Designing a minibinder against an ArsR family transcriptional regulator

The site on this bacterial ArsR family transcriptional regulator mixes hydrophobic side chains with arginines, spread over helices and neighboring loops. A binder has to cover the nonpolar surface while leaving each nearby charge a partner or access to water. The starting design is a 67-residue minibinder with three helices.

All structures here are computed, and each effect is judged from a prediction model's rating of the interface, with nothing measured in a lab.

Target sequence: MIKAVAISAFGALAHEHRLQVFRMLIRKGPGGISAGDIAHRLGVPPSSLSFHLGQLERAGLIKSWRDQRRIIYAADIDGTRRVLTFLTEDCCDGHPEICGGLIAGNKARKGTPQRN

Starting binder, the first baseline: SKSKEELMREAFDLFFELVERLMKARKAGDEKKAEKIASKIKRMLKAFKEDGPEALLEEAERIMAEQ

In silico complex, binder last:
Amino acid sequence: MIKAVAISAFGALAHEHRLQVFRMLIRKGPGGISAGDIAHRLGVPPSSLSFHLGQLERAGLIKSWRDQRRIIYAADIDGTRRVLTFLTEDCCDGHPEICGGLIAGNKARKGTPQRN
Amino acid sequence: SKSKEELMREAFDLFFELVERLMKARKAGDEKKAEKIASKIKRMLKAFKEDGPEALLEEAERIMAEQ
């Protein structure tokens, strides 16, 4: 469960468009941005955006709600806090395969677990 | 007087700006720049782990002032 959540969160952020969407939503704040406006700003097909938003939402990084006929997305601050907590346990304490593709690269000399 | 949520949002914006810069440096093959950025990201994560979201923001601001 915890490892799968961390892997899902890293996978969700390890894509140029998904990171751009996520930062867009962080900057916008709790009012959010409609799916249509996000697709327009990125210049991507709605189906591609729907997949990206789904990945971010499953990872707990964004949330959504309906506003009449539109779906609005916003950054999920509590969910993002939980993801960063997992990152601190892995990157600082030594599971480089989880954070290495995003932060540490292939060289993880420190932060290896002390026990086992 | 900022709310906890506003502090978190500001801290996360700066944190993920560094993540975006890291990804761009790696795509460009600039390993030296990527290592510098990764080190800054690790500093921010350590501050967050030890002292919470206010420390994350303070560390982010400190990092941005260095460059």

Mutated positions always belong to the binder. The first mutant combines F to A at position 16 with F to L at position 48. F16, in the first helix, lies among target L13, L19, F22, R23, I26, T80 and L84, while F48, in the second, meets target R81 and L84. The pair is predicted to destabilize the complex. No reliable pose emerges, so lost hydrophobic packing is only a plausible explanation.

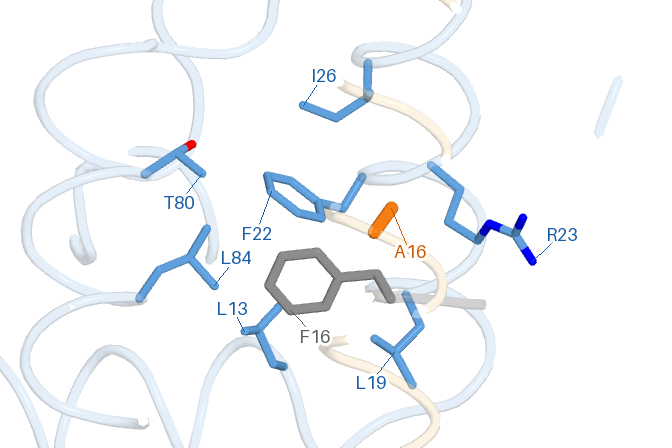
F to A at position 16 near target L13, F22 and I26, with the old side chain gray, the new one orange and target residues blue. Only one of the repeated predictions is pictured each time, with dashes for its possible hydrogen bonds; a bond that most other predictions lack is treated as absent in the text.

Next come F to Y at position 16, K to D at 42, F to A at 48 and L to M at 56. Beyond the phenylalanine contacts just described, K42 rests on target A104 and L56 grazes target L84. This mutant is predicted to bind far more weakly. Its placement is uncertain, and the cost cannot be assigned to one mutation.

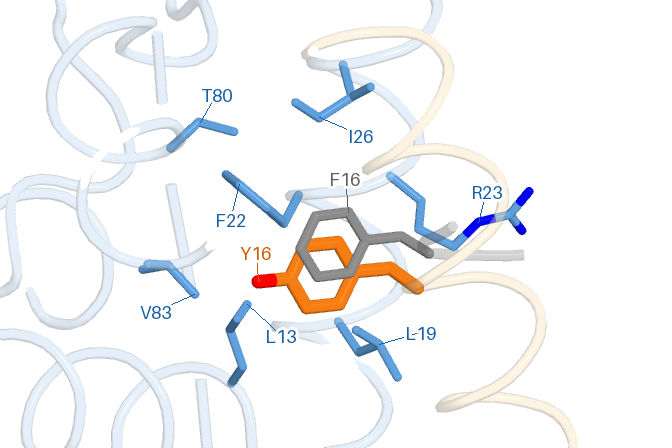
F to Y at position 16, among target L13, F22, T80 and V83.

R to K at position 26 is paired with K to H at 49. R26 hydrogen bonds to the backbone of target L102 and I103, and K49 touches target T88 and forms a salt bridge with target D93. The mutant underperforms in silico. There is no dependable pose, but the shorter side chains may fail to reach those polar partners.

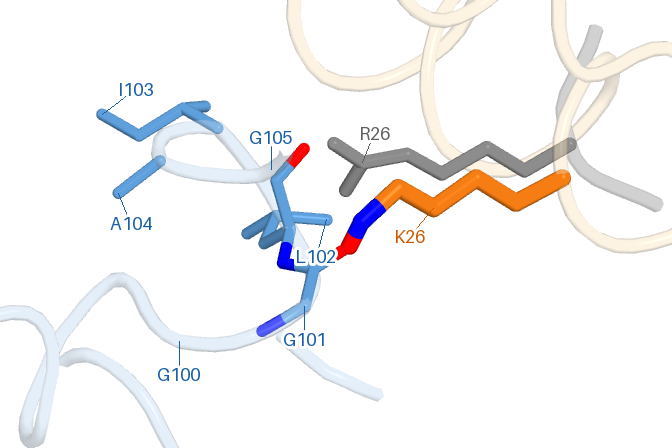
R to K at position 26, beside target G101, L102 and I103.

Another mutant carries E to M at position 5, F to L at 16, E to L at 20 and L to P at 22. E5 skims target P30 and I77, F16 occupies its hydrophobic patch, E20 meets target L19 and R23, and L22 touches target I103. By the model, it is much less likely to bind. Its contacts are unresolved, though a proline within the main binding helix could distort it.

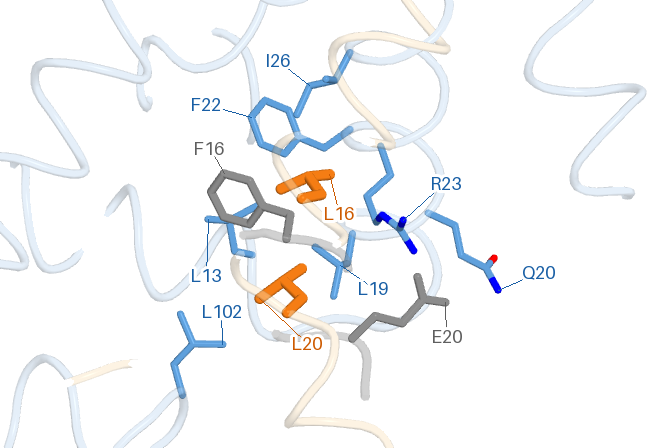
F to L at position 16 and E to L at 20, overlaid on the baseline pose near target L19, F22 and R23.

R to Y at position 9 comes with M to F at 23. R9 lies against target I26 and G29, and M23 against target A14, H15 and L102. Together they are predicted to stabilize the complex, and both enter the baseline. Y9 keeps the old contacts and adds target P30 and I77, while F23 sits against target L13, A14, L19 and L102. The rings probably cover these nonpolar patches more fully, though their separate shares are unknown.

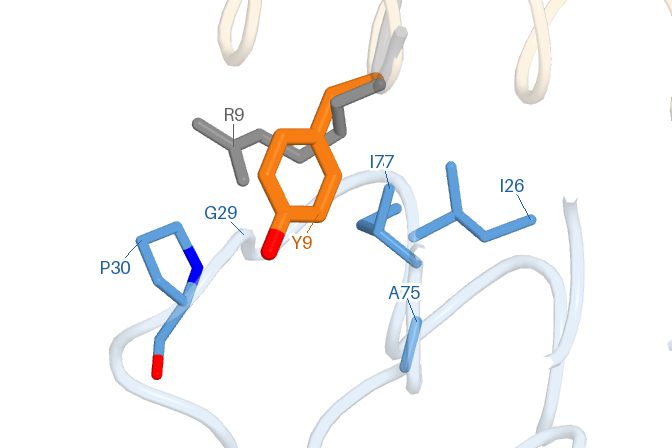
R to Y at position 9, with target I26, G29, P30 and I77.

The next set is D to T at position 13, F to Y at 15, V to A at 19 and K to R at 27. D13 forms a salt bridge with target R23, as K27 does with target E16. F15 touches target L84, and V19 target L19. The set is predicted to be very harmful. The model cannot place the binder with confidence; losing the acid beside the target's arginines is one possible cause.

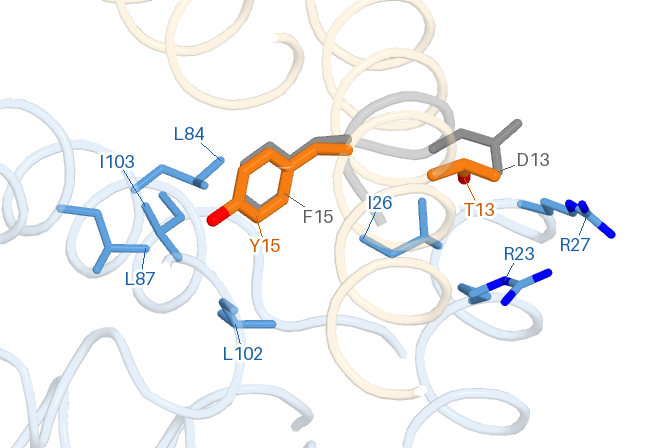
D to T at position 13 and F to Y at 15, near target R23, R27 and L84.

F to A at position 16 now accompanies K to R at 36. F16 contacts target L13, F22, R23, I26, T80 and L84, whereas K36 has no consistent partner. Predicted binding is far weaker. No trustworthy pose results. Removing the ring seems the likelier cause in this background, although it is not tested alone.

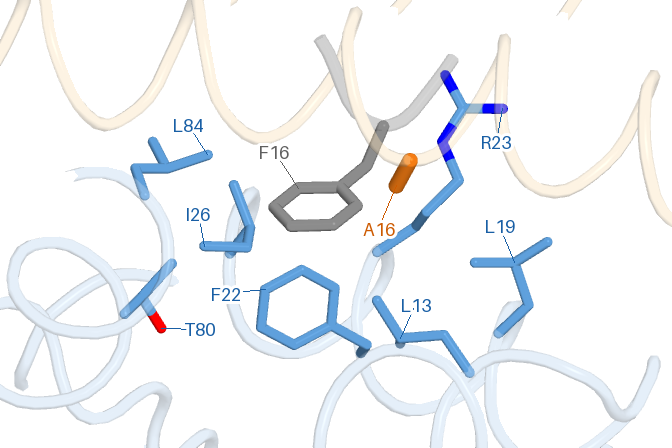
F to A at position 16, facing target F22, R23, I26 and T80.

E to G at position 17 is joined by F to L at 48. E17 forms a salt bridge with target R23, and F48 leans on target R81 and L84. The pair is predicted to be harmless, but with no gain the baseline stays. G17 only brushes target R23, and L48 meets target L84 and T88. Leucine appears adequate here, and the binder's remaining acids may satisfy the arginine.

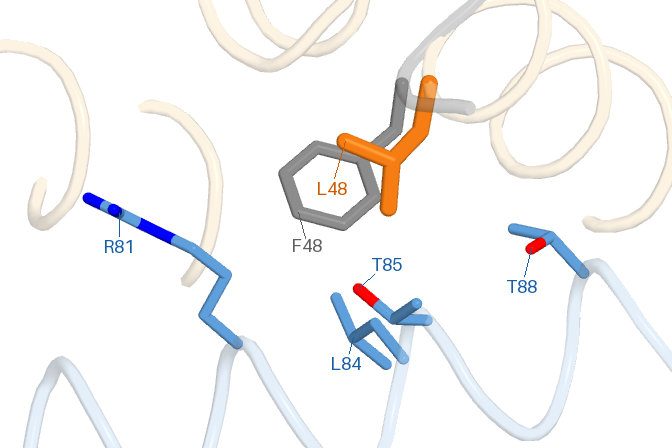
F to L at position 48, alongside target R81, L84 and T88.

K to R at position 46 and L to P at 56 alter residues that just graze target C92 and L84, respectively. Predicted binding is essentially unchanged, and neither is kept. R46 lightly touches target T88, and P56 has no steady partner, suggesting that both positions are peripheral.

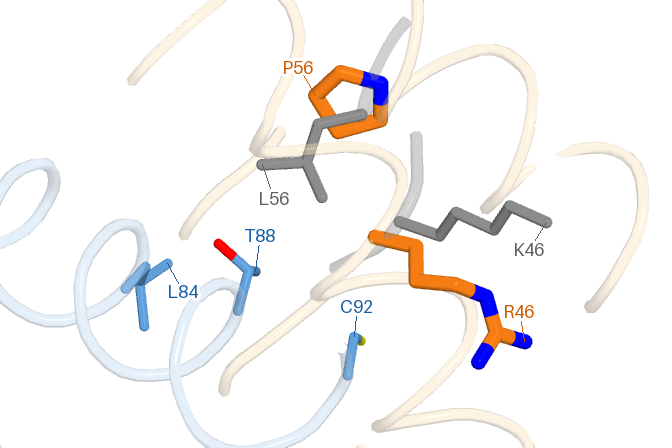
K to R at position 46 and L to P at 56, with target L84, T88 and C92.

The following mutant has F to A at position 12, F to M at 23, I to V at 41 and K to R at 46. F12 spans target I26, I77, T80, R81 and L84, F23 covers the patch around target A14, I41 touches target I103, and K46 skims target C92. It underperforms in silico. A12 retains only target I26, M23 only target L102, and V41 loses steady contact. Thinner packing at several places probably accounts for the decline.

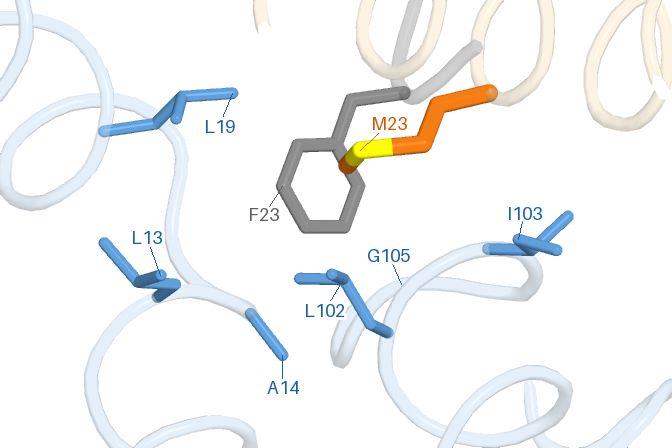
F to M at position 23, near target L13, A14, L19 and L102.

Y to R at position 9 is combined with F to L at 12. Both rings touch target I26 and I77, with Y9 extending to target P30 and F12 to target L84. The mutant performs about as well in silico and is not adopted. R9 contacts target I26, G29 and I77, and L12 contacts target I77, T80 and L84. Leucine seems to preserve enough packing, and the tyrosine looks dispensable in this combination.

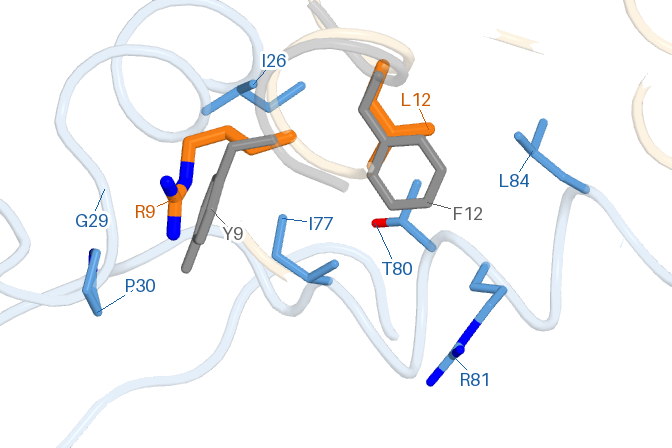
F to L at position 12 and Y to R at 9, beside target I26, I77 and T80.

F to W at position 16 arrives with E to F at 20, K to N at 27 and A to S at 38. F16 sits in the patch around target F22, E20 and K27 pair with target R23 and E16, and A38 grazes target I103 and A104. The mutant is predicted to bind more weakly. The pose shifts: W16 reaches target F10 and V83 and hydrogen bonds to target T80, F20 rests on target L19, and both salt bridges disappear. The added bulk may displace the helix without repaying the lost pairings.

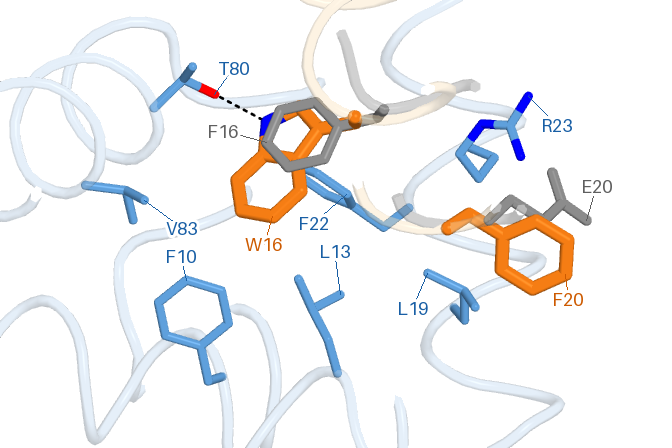
F to W at position 16 and E to F at 20, among target F10, L19, F22 and T80.

E to D at position 20 is tried with A to I at 38. E20 touches target L19 and pairs with target R23, while A38 scarcely reaches the target's I103 loop. The predicted effect is neutral, so the baseline stands. D20 keeps the salt bridge and I38 settles against target I103, an added contact that brings no evident net benefit.

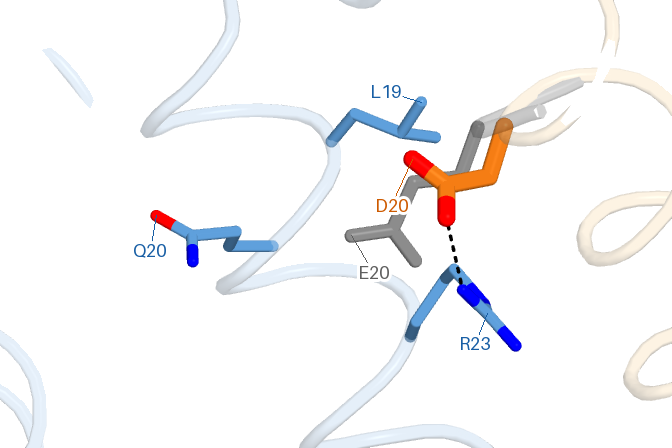
E to D at position 20, next to target L19, Q20 and R23.

D to N at position 13 and F to W at 15 follow. D13 pairs with target R23 and lies against target R27, and F15 touches target L84. The mutations are predicted to destabilize the complex severely, leaving no reliable pose. Lost charge or a crowded ring could be responsible; positions 13 and 15 again change together, so their effects cannot be separated.

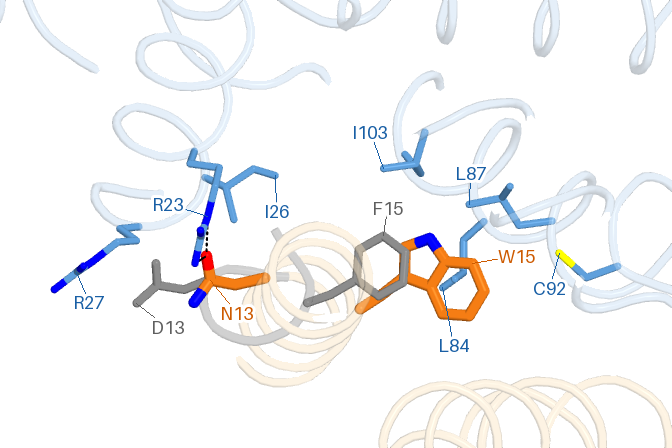
F to W at position 15 and D to N at 13, with target R23, R27, L84 and L87.

M to F at position 8 is coupled with L to R at 22. M8 rests on target I77 and R81, and L22 on target I103. The model finds this mutant far less likely to bind. Its geometry is uncertain, but a rigid ring may fit poorly where methionine bends, or arginine may suit the nonpolar isoleucine badly.

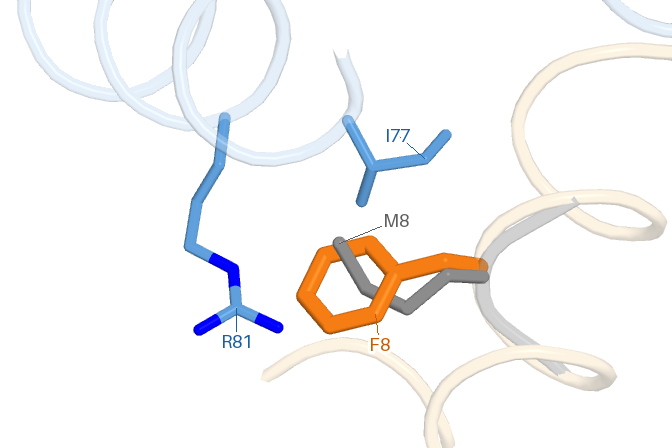
M to F at position 8, overlaid on the baseline pose beside target I77 and R81.

Another combination is K to E at position 4, E to R at 5, and F to L at both 12 and 48. K4 has no steady partner and E5 grazes target P30, while both phenylalanines contact target R81 and L84, with F12 also reaching target I26, I77 and T80. The mutant outperforms the baseline in silico and replaces it. E4 approaches target R81, and R5 forms a salt bridge with target D78 despite the like charge of target K63 nearby. L12 meets target I26 and T80, and L48 keeps target R81 and L84. Since each leucine appears earlier in a neutral mutant, better charge matching is a plausible but unproven source of the gain.

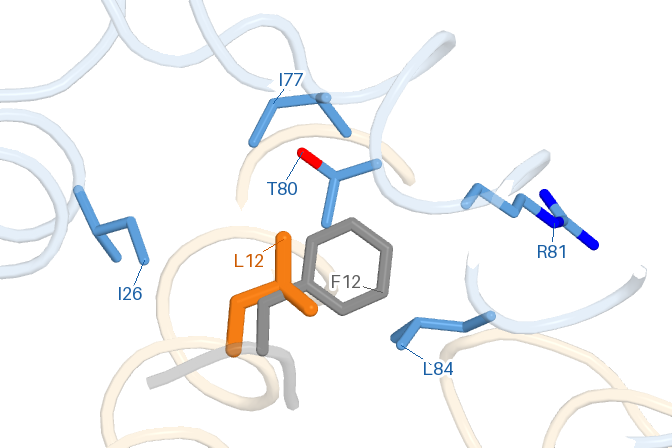
F to L at position 12, among target I26, I77, T80 and R81.

On this baseline, F to A at position 16 is paired with E to G at 20. F16 touches target L13, F22, R23, I26 and T80, and E20 meets target L19 and pairs with target R23. The mutant is predicted to bind more tightly, and both mutations are carried forward. A16 touches only target R23, and G20 barely reaches target L19. Binder D13 gains a backbone hydrogen bond with target R23, and binder K49 gains contact with target T85. These contacts do not readily explain the gain. Given the earlier losses with A16, its effect probably depends on G20 or the other accumulated mutations.

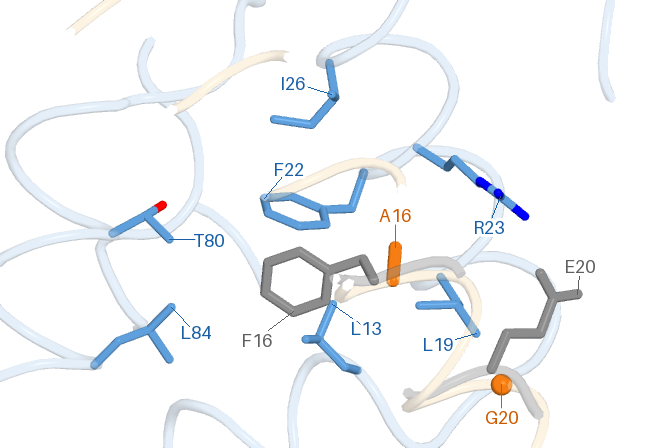
F to A at position 16 and E to G at 20, opposite target L19, F22 and R23.

M to E at position 8 comes with A to L at 38. M8 lies on target I77 and R81, and A38 now touches target I103. The pair is predicted to be very harmful and is dropped. E8 keeps target I77 and forms a salt bridge with target R81, while binder E4 loses its own bridge to that arginine. L38 contacts target C99 and I103. The new acid may merely compete with E4 while placing charge against nonpolar surface, though the leucine could also contribute.

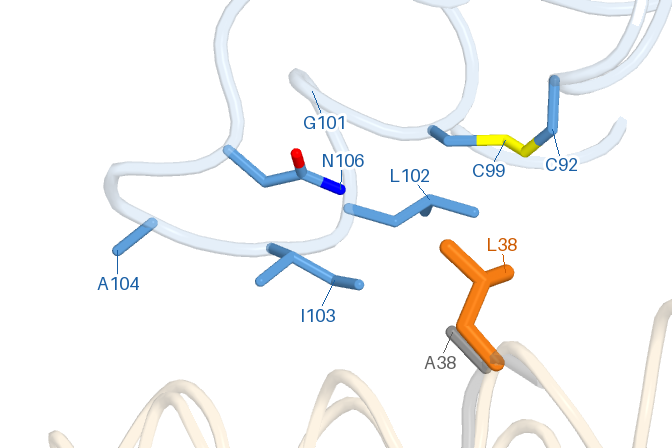
A to L at position 38, near target C99, L102 and I103.

The best design is therefore the baseline that adds A16 and G20 to the earlier E4, R5, Y9, L12, F23 and L48. It far outperforms the starting design in silico, and its interface is modelled with confidence.

Final binder: SKSERELMYEALDLFAELVGRLFKARKAGDEKKAEKIASKIKRMLKALKEDGPEALLEEAERIMAEQ

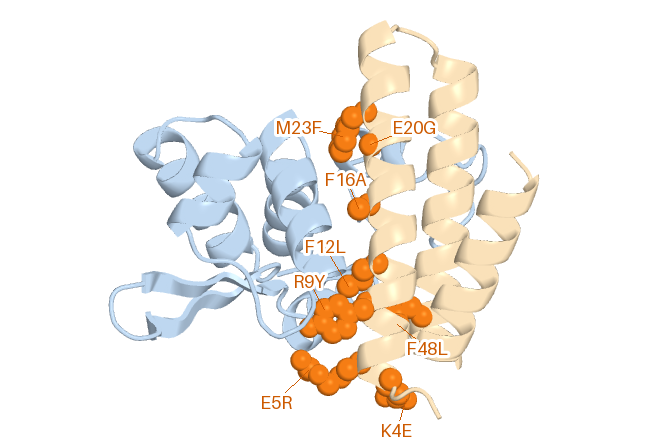
The whole final complex, with the target pale blue, the binder pale orange and side chains that differ from the start as orange spheres.

The predictions favor an interface carried mainly by the binder's first helix. Its nonpolar face uses methionine at position 8 against target I77 and R81, leucine or phenylalanine at 12 near target T80, phenylalanine at 15 on target L84, and phenylalanine at 23 on target L13 and A14. Tyrosine at 9 covers the target's P30 loop, though arginine appears tolerable. From the second helix, leucines at 45 and 48 add packing around target L84.

Around that face, the predictions favor complementary charges: acids at binder positions 13 and 17 for target R23, with 13 also serving target R27 and 17 apparently more expendable, an acid at 4 for target R81, and arginine at 5 for target D78. Binder R26, which hydrogen bonds to the target's loop backbone, and K49, by target T88, are best retained. Small residues at 16 and 20 are favored as a pair in the final background, while every other mutant altering position 16 fares worse.

The predictions argue against large rings at both 16 and 20, proline within the first helix, trimming 12, 23 and 41 together, altering 13 and 15 together, and replacing M8 with a ring or an acid. Each warning comes from mutations made in combination, so it applies most firmly to the combinations described.